Swapping side chains in a minibinder against a hemerythrin family protein

The target was a hemerythrin family protein from a Rhodocyclaceae bacterium.

Target sequence: MDAKAPQDPHLDHGIQDALFRGLLAVLNSGQDASEMLAAVQNFSLRHFEAEEHLMARHGYPDTPAHRAEHRRLLGEVQAMCTRDPADPALADVVAGVMAQMRTHIDEVDKRLADYLRAQEAGAHRGTSD

Starting 63-residue binder: MDEKFIEAIMKQIEESEPYMDEETRKKARKLEKRFRRERKGGKPSKKLAFEIILFAAKVTLIN

Co-folded model of the target and the binder:
Amino acid sequence: MDAKAPQDPHLDHGIQDALFRGLLAVLNSGQDASEMLAAVQNFSLRHFEAEEHLMARHGYPDTPAHRAEHRRLLGEVQAMCTRDPADPALADVVAGVMAQMRTHIDEVDKRLADYLRAQEAGAHRGTSD
Amino acid sequence: MDEKFIEAIMKQIEESEPYMDEETRKKARKLEKRFRRERKGGKPSKKLAFEIILFAAKVTLIN
């Protein structure tokens, strides 16, 4: 009935970043990257789905623009994952997608977090004045 | 990567155990035991840290 493991977007952002860094480490050491590529792709998809459910639940006004950014980033992740794992340019591609993901977290997800905090603060503050 | 982050992931894994099937829960408990053992010897190896991250990514969000 419910019983999926809890979603924690902040911990998810840490996991996602660590998966990207692990993927780079595997590539830079010349190891087979197939498992890490799949993990990054699958986790990114699930994480974005969880965020989109959170946005819908809270009526976040910027949901359409945020979802569009998710689709763009997933396209970058998918393109990254369809490259030959032995491609010598792959590490640079991965680093670029990771940088885009960090920017998304720092700016786009931050706006969602700020919105949710403002909703909570407004609910508590406005009743006495 | 850093110990506080891995500790947070292990806590989330422990909190998620009621939602896991028995085979997955056994794997989670083995990771917890290894984590405690390696922390006593300093800090968890990079290999163990990545195993914990991969496990969390597969279990916490894929279900």
């Amino acid at each position: 009935m419910d019983a999926k493991a809890p979603q924690d977007p902040h911990l998810d952002h840490g996991i996602q970043d660590a998966l990207f860094r692990g993927l780079l480490a595997v590539l830079n050491s010349g190891q087979d990257a197939s498992e890490m590529l799949a993990a990054v792709q699958n986790f990114s998809l699930r994480h974005f789905e969880a965020e989109e459910h959170l946005m819908a639940r809270h009526g976040y006004p910027d949901t359409p623009a945020h979802r569009a950014e998710h689709r763009r980033l997933l396209g970058e992740v998918q393109a990254m994952c369809t490259r030959d794992p032995a491609d010598p340019a792959l590490a640079d591609v991965v680093a670029g997608v990771m940088a885009q993901m960090r920017t998304h977290i720092d700016e786009v997800d931050k706006r969602l977090a700020d919105y949710l905090r403002a909703q909570e603060a407004g609910a508590h503050r406005g009743t006495s004045d | 990567m850093d110990e506080k982050f891995i500790e947070a992931i292990m806590k989330q894994i422990e909190e998620s155990e009621p939602y896991m099937d028995e085979e997955t829960r056994k794997k989670a408990r083995k990771l917890e035991k290894r984590f405690r053992r390696e922390r006593k010897g300093g800090k968890p190896s990079k290999k163990l840290a990545f195993e914990i991250i991969l496990f969390a990514a597969k279990v916490t969000l894929i279900n």

Every structure and binding outcome here came from prediction, and none was measured.

The first variant was I9L + A57N + I62V, and its predicted effect was strongly affinity-reducing. In the starting binder, I9 on helix 1 rested against target I15, A57 on helix 3 against target F43, and I62 in the tail grazed target K4. The variant could not be placed on the target with confidence. A polar asparagine beside a phenylalanine ring was a plausible culprit, though any of the swaps could have contributed.

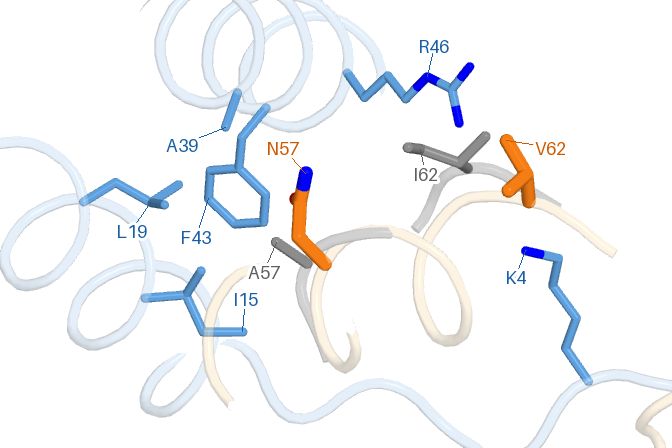
A57N and I62V near target K4, L19, A39 and F43, with old side chains in gray, new ones in orange and target residues in blue. These views use one predicted model apiece and draw its polar contacts as dashes; the text goes by what most predictions agree on, which may be fewer bonds.

Our model estimated that F5M + A8G + S16D diminished binding. Binder F5 had covered target L11, G14 and I15, while A8 and S16 only brushed the target. Again no reliable pose emerged. Methionine lacks a ring's flat face and glycine tends to loosen a helix, so helix 1 may have lost both fit and rigidity.

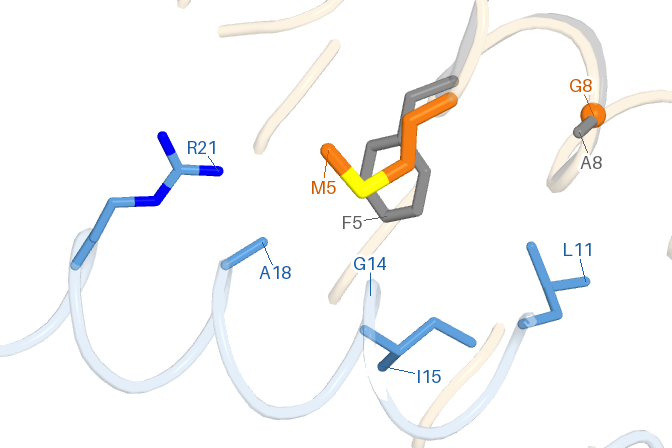
F5M and A8G laid onto the earlier design's pose, near target L11, G14, I15 and A18.

F5I + L54Q + L61N was predicted to make the binder stick less tightly. Besides removing the F5 ring, it put polar amides in place of binder L54, which lay against target E35, and L61, which lay against target F43. The pose became uncertain, perhaps because so much nonpolar contact went at once.

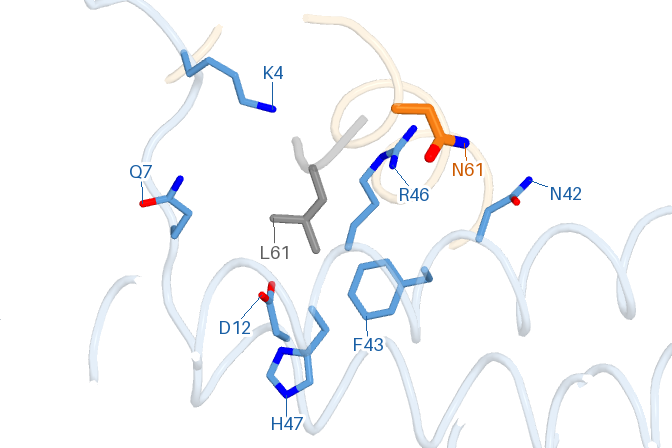
L61N laid onto the earlier design's pose, near target F43, R46 and H47.

F50L came out as affinity-neutral in the prediction. On helix 3, the phenylalanine had leaned on target G22, whereas the leucine met target M36. The salt bridge between binder K58 and target E35 also disappeared, at no evident net cost. The starting design remained the running best.

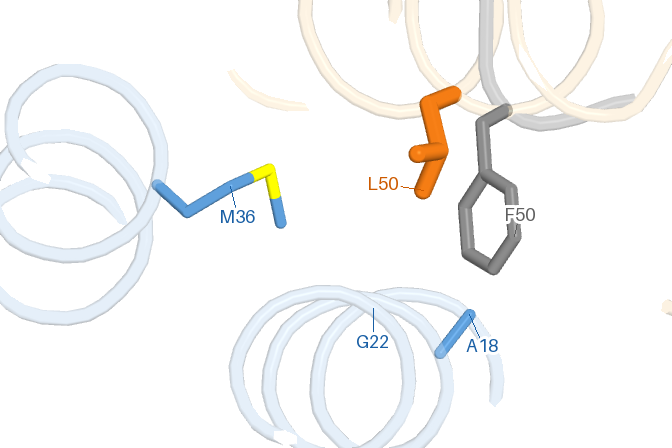
F50L beside target A18, G22 and M36.

Our model estimated that F55L + L61F + I62M greatly boosted binding. Binder L61 had touched only target F43, but F61 reached target R46, H47 and A50 as well. An aromatic ring suits such neighbors, since it can lie against other rings and the flat end of an arginine. Binder M62 and T60 formed backbone hydrogen bonds to target K4, T60 also met target F43, and the K58 salt bridge was lost.

Position 55 made no lasting contact before or after. The new ring looked like the main contributor, though it was not tested alone. All three swaps were carried forward as the running best.

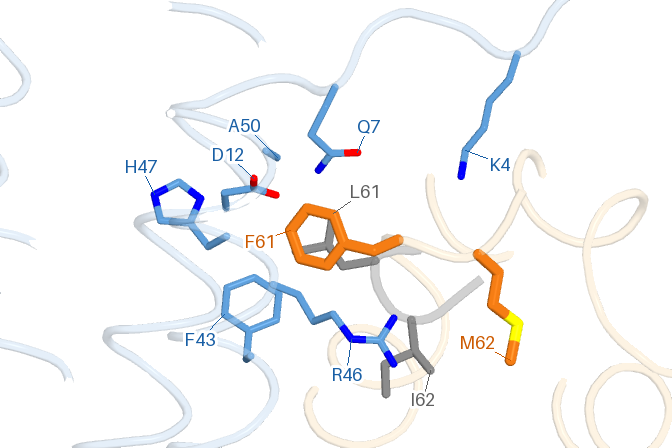
L61F and I62M with target K4, F43, R46, H47 and A50.

S16D + A57K was expected to make the binder stick much less tightly, and it was dropped. In the running best, S16 skimmed target K4 and A57 nestled against target L19 and F43. The variant had no dependable pose. A long, charged lysine probably fitted badly where a methyl group had sat among nonpolar side chains, although S16D had also appeared in an earlier variant that lost its pose.

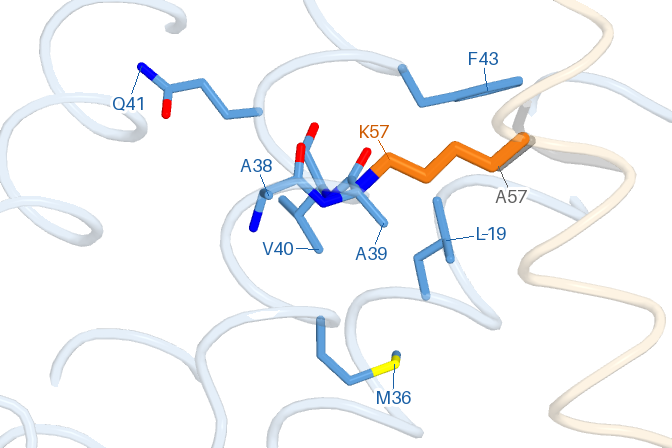
A57K laid onto the earlier design's pose, near target L19, A39 and F43.

The prediction for I53L was affinity-enhancing. Binder I53, on helix 3, had touched target A18 and L19. Leucine kept those contacts and added target I15, while binder F5 gained target A18. The two side chains are the same size, but leucine branches farther from the backbone, which presumably let it fill this nonpolar patch better. This swap acted alone, so it earned the credit, and it joined the running best.

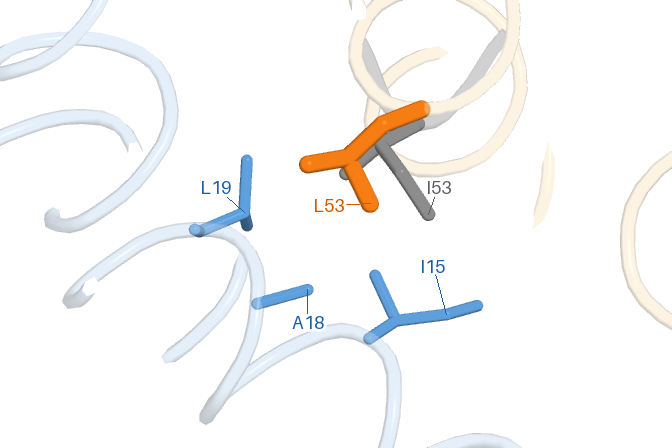
I53L against target I15, A18 and L19.

Our model estimated that L53F + L54D + A57F sharply diminished binding. These helix 3 positions had together covered target I15, A18, L19, E35, M36 and F43, and the variant could not be positioned reliably. Two new rings may have crowded a snug surface, and the aspartate put a negative charge where leucine had lain against the target's acidic E35.

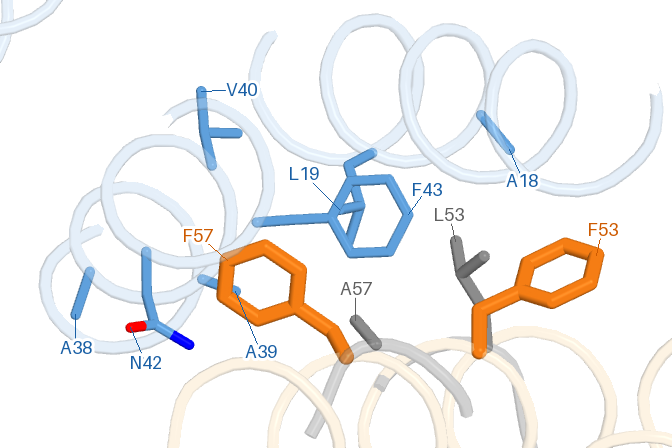
A57F and L53F laid onto the earlier design's pose, near target A18, L19, A39 and F43.

A8M + E15Q + F61W made the modelled binder stick less tightly. Binder M8 made fuller contact with target L11 than alanine had, and position 15 stayed out of the interface. W61 kept target D12, F43, R46, H47 and A50 but lost target Q7, which F61 had reached in the running best. Tryptophan may have been too bulky, but such similar contacts did not clearly explain the decline.

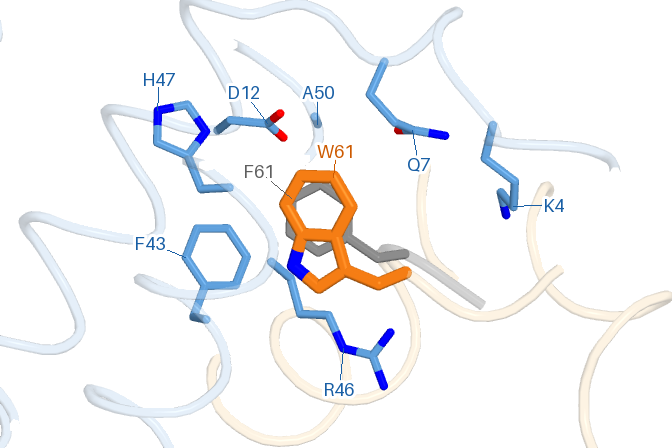
F61W among target Q7, D12, F43, R46, H47 and A50.

E23K + F50L + M62I was predicted to be affinity-neutral and was not kept. Binder position 23, on helix 2, made no stable contact with either charge. L50 held on to target M36 and gave up target G22, while I62 lost the backbone hydrogen bond to target K4. That suggested methionine at 62 was not essential to the earlier gain.

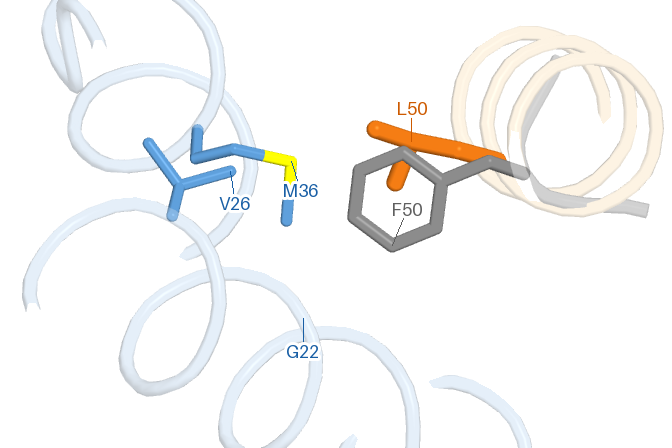
F50L beside target G22, V26 and M36.

Our model estimated that A8E + F61L greatly diminished binding. Binder E8 pressed against target L11, bringing a charge to a nonpolar side chain. L61 still touched target F43, R46 and H47, but no longer reached target Q7, D12 or A50. A8E may have shared the blame, yet the result fitted the idea that phenylalanine filled this site better than leucine did.

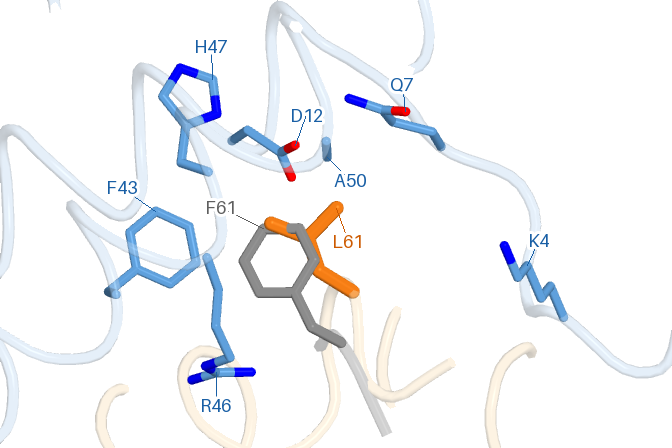
F61L among target Q7, D12, F43, R46, H47 and A50.

Put simply, N63Q was predicted to leave the binder sticking just as before. The binder's terminal residue only grazed target K4 with either amide, so the extra length apparently had little to act on. The running best was unchanged.

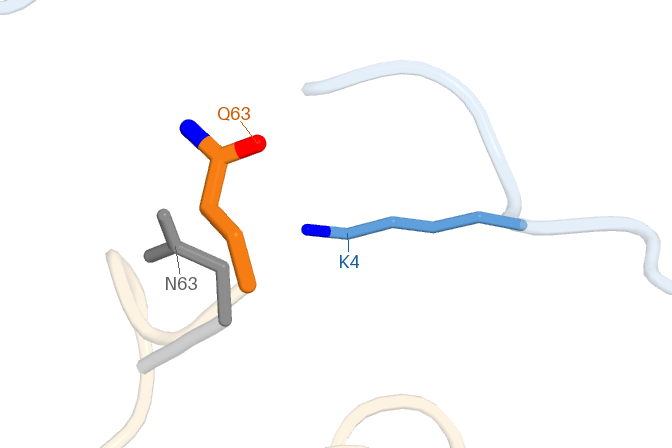
N63Q near target K4.

E3Q was affinity-neutral in the model and was not retained. Neither the glutamate nor the glutamine, near the start of helix 1, made sustained contact with the target, which probably explained why removing the charge mattered so little.

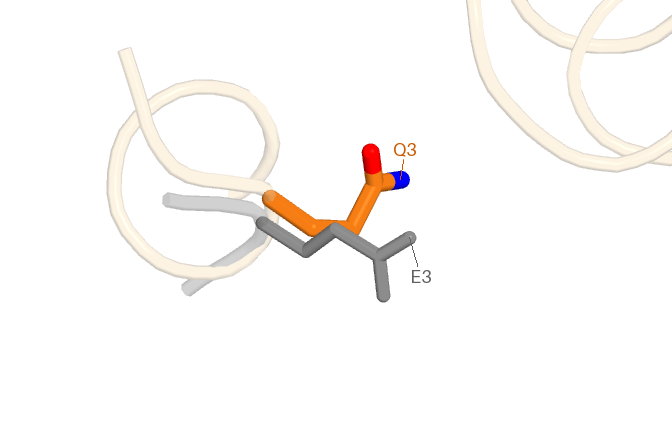
E3Q, with no target residue close enough to be drawn.

Our model estimated that F5H severely diminished binding. Binder F5 had spread across target L11, G14, I15 and A18, whereas histidine held no steady contact with any of them. Glycine and alanine leave a shallow spot on a helix where a large nonpolar ring can settle, and a smaller, polar ring seemed a poor substitute. As a lone swap, this showed the importance of F5 more directly than the earlier combinations had.

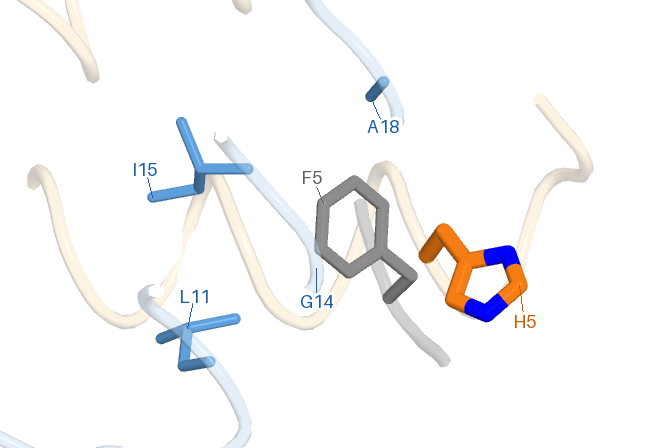
F5H beside target L11, G14, I15 and A18.

Q12H + F50Q was predicted to make the binder stick more tightly. Binder H12 lay against target L11, as glutamine had, and Q50 kept target M36 while letting go of target G22. Binder V59 gained a backbone hydrogen bond to target K4, but F5 and I9 lost target L11, and F61 lost target A50. Histidine may have offered the leucine a flatter surface, though these mixed changes did not readily explain the gain. Both swaps entered the running best.

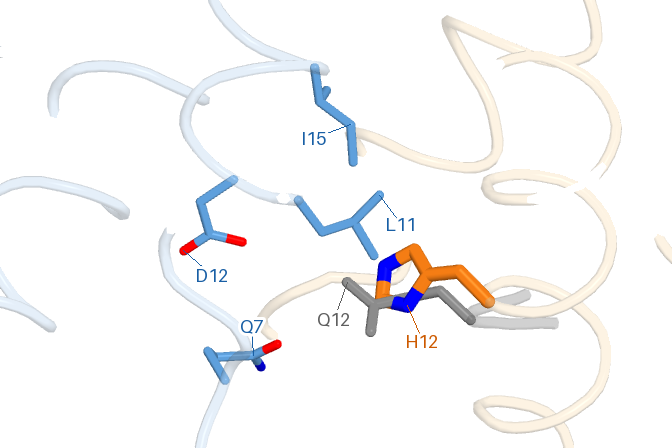
Q12H near target Q7, L11, D12 and I15.

The computed call for R37K was affinity-neutral. This helix 2 swap preserved a positive charge at a position with no regular target contact before or after, and it was not carried forward.

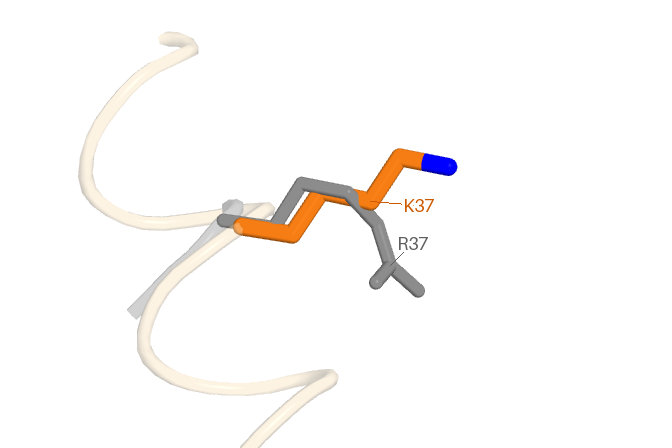
R37K, with no target residue near enough to be shown.

Our model estimated that Y19I + L53I + A57L steeply diminished binding. Binder Y19 had rested on target K4, L53 on target I15, A18 and L19, and A57 on target L19 and F43. No trustworthy pose remained. The variant removed the tyrosine ring and reversed the helpful I53L. It also enlarged position 57, and every variant that did so lost its pose, whether the replacement was polar, charged or nonpolar. That pointed to limited room, although position 57 was never changed alone.

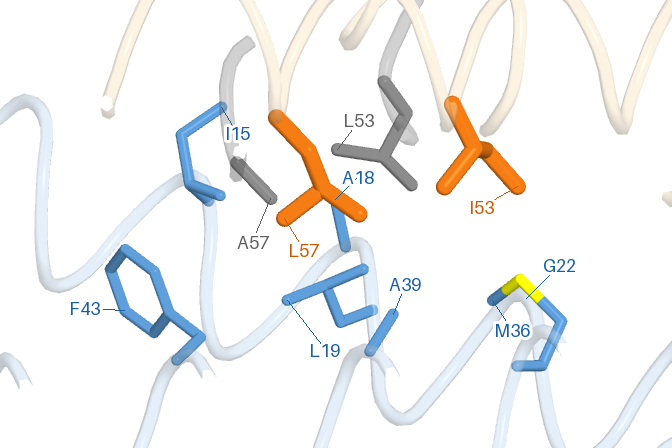
A57L and L53I near target I15, A18, L19, A39 and F43.

E23K + R39K + K46Q was expected to leave the binder sticking about as tightly as before. None of these positions, on helices 2 and 3, engaged the target consistently with either side chain. The running best stayed as it was.

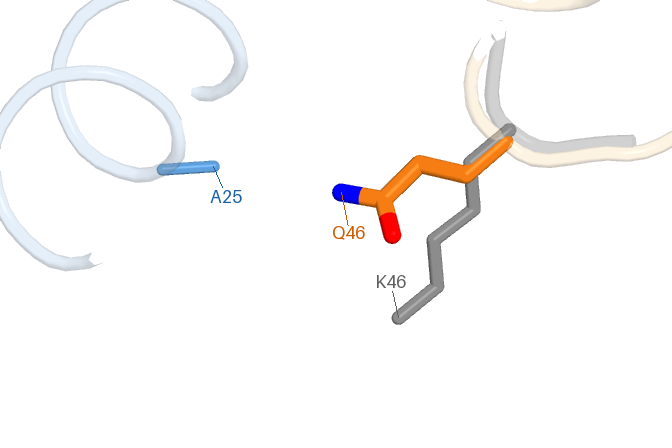
K46Q near target A25.

Q50L was affinity-neutral by prediction and was not adopted. Both glutamine and leucine lay against target M36, so binder position 50 seemed to accept polar and nonpolar side chains alike. Since F50L had also been neutral, Q12H was the likelier source of the gain from Q12H + F50Q, though it was never tried by itself.

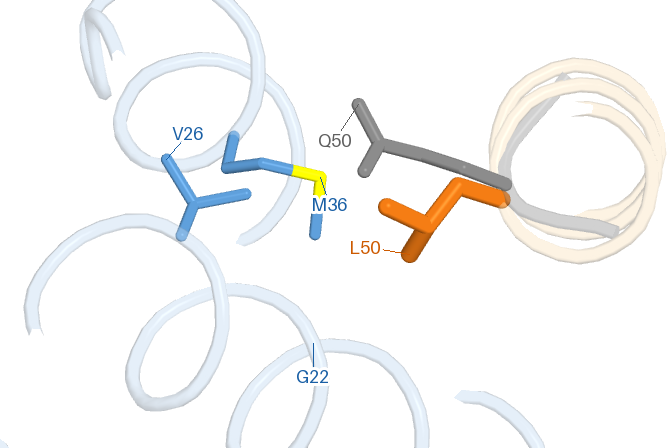
Q50L beside target G22, V26 and M36.

The best design overall carried Q12H + F50Q + I53L + F55L + L61F + I62M. It was predicted to bind far better than the start, with a confidently modelled interface.

Final sequence: MDEKFIEAIMKHIEESEPYMDEETRKKARKLEKRFRRERKGGKPSKKLAQEILLLAAKVTFMN

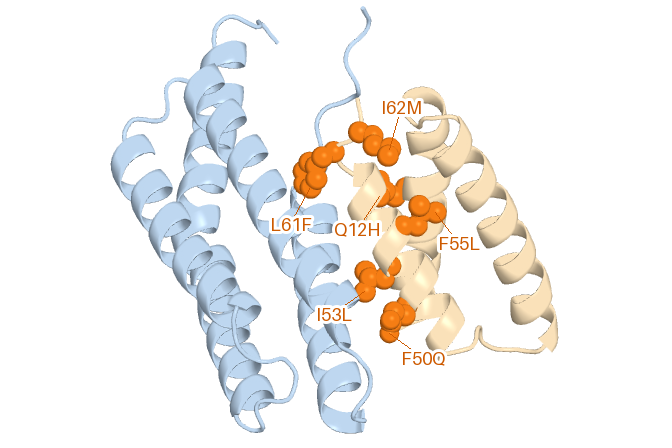
The whole final complex, with the target in pale blue, the binder in pale orange and side chains that differ from the start as orange spheres.

For this target, the predictions favored a closely fitted, mostly nonpolar face with a phenylalanine on helix 1 and another in the tail. Binder F5 covered target G14, I15 and A18, and F61 lay against target F43, R46 and H47. Between them, the models preferred leucine to isoleucine at binder position 53, facing target I15, A18 and L19, and appeared to need something as small as alanine at 57, facing target L19 and F43.

Supporting contacts came from binder I9 on target I15, H12 on target L11, and L54 on target E35 and M36. Target K4 was held by binder Y19 and by backbone hydrogen bonds from V59 and T60. Binder position 50 was forgiving, as were the swaps tried at 3, 23, 37, 39, 46, 62 and 63.

The clearest thing to avoid was histidine in place of F5. With less certainty, because the swaps came in groups, the predictions also disfavored methionine or isoleucine at 5, a larger residue at 57, phenylalanine at 53, a polar or acidic residue at 54, and leucine, asparagine or tryptophan at 61.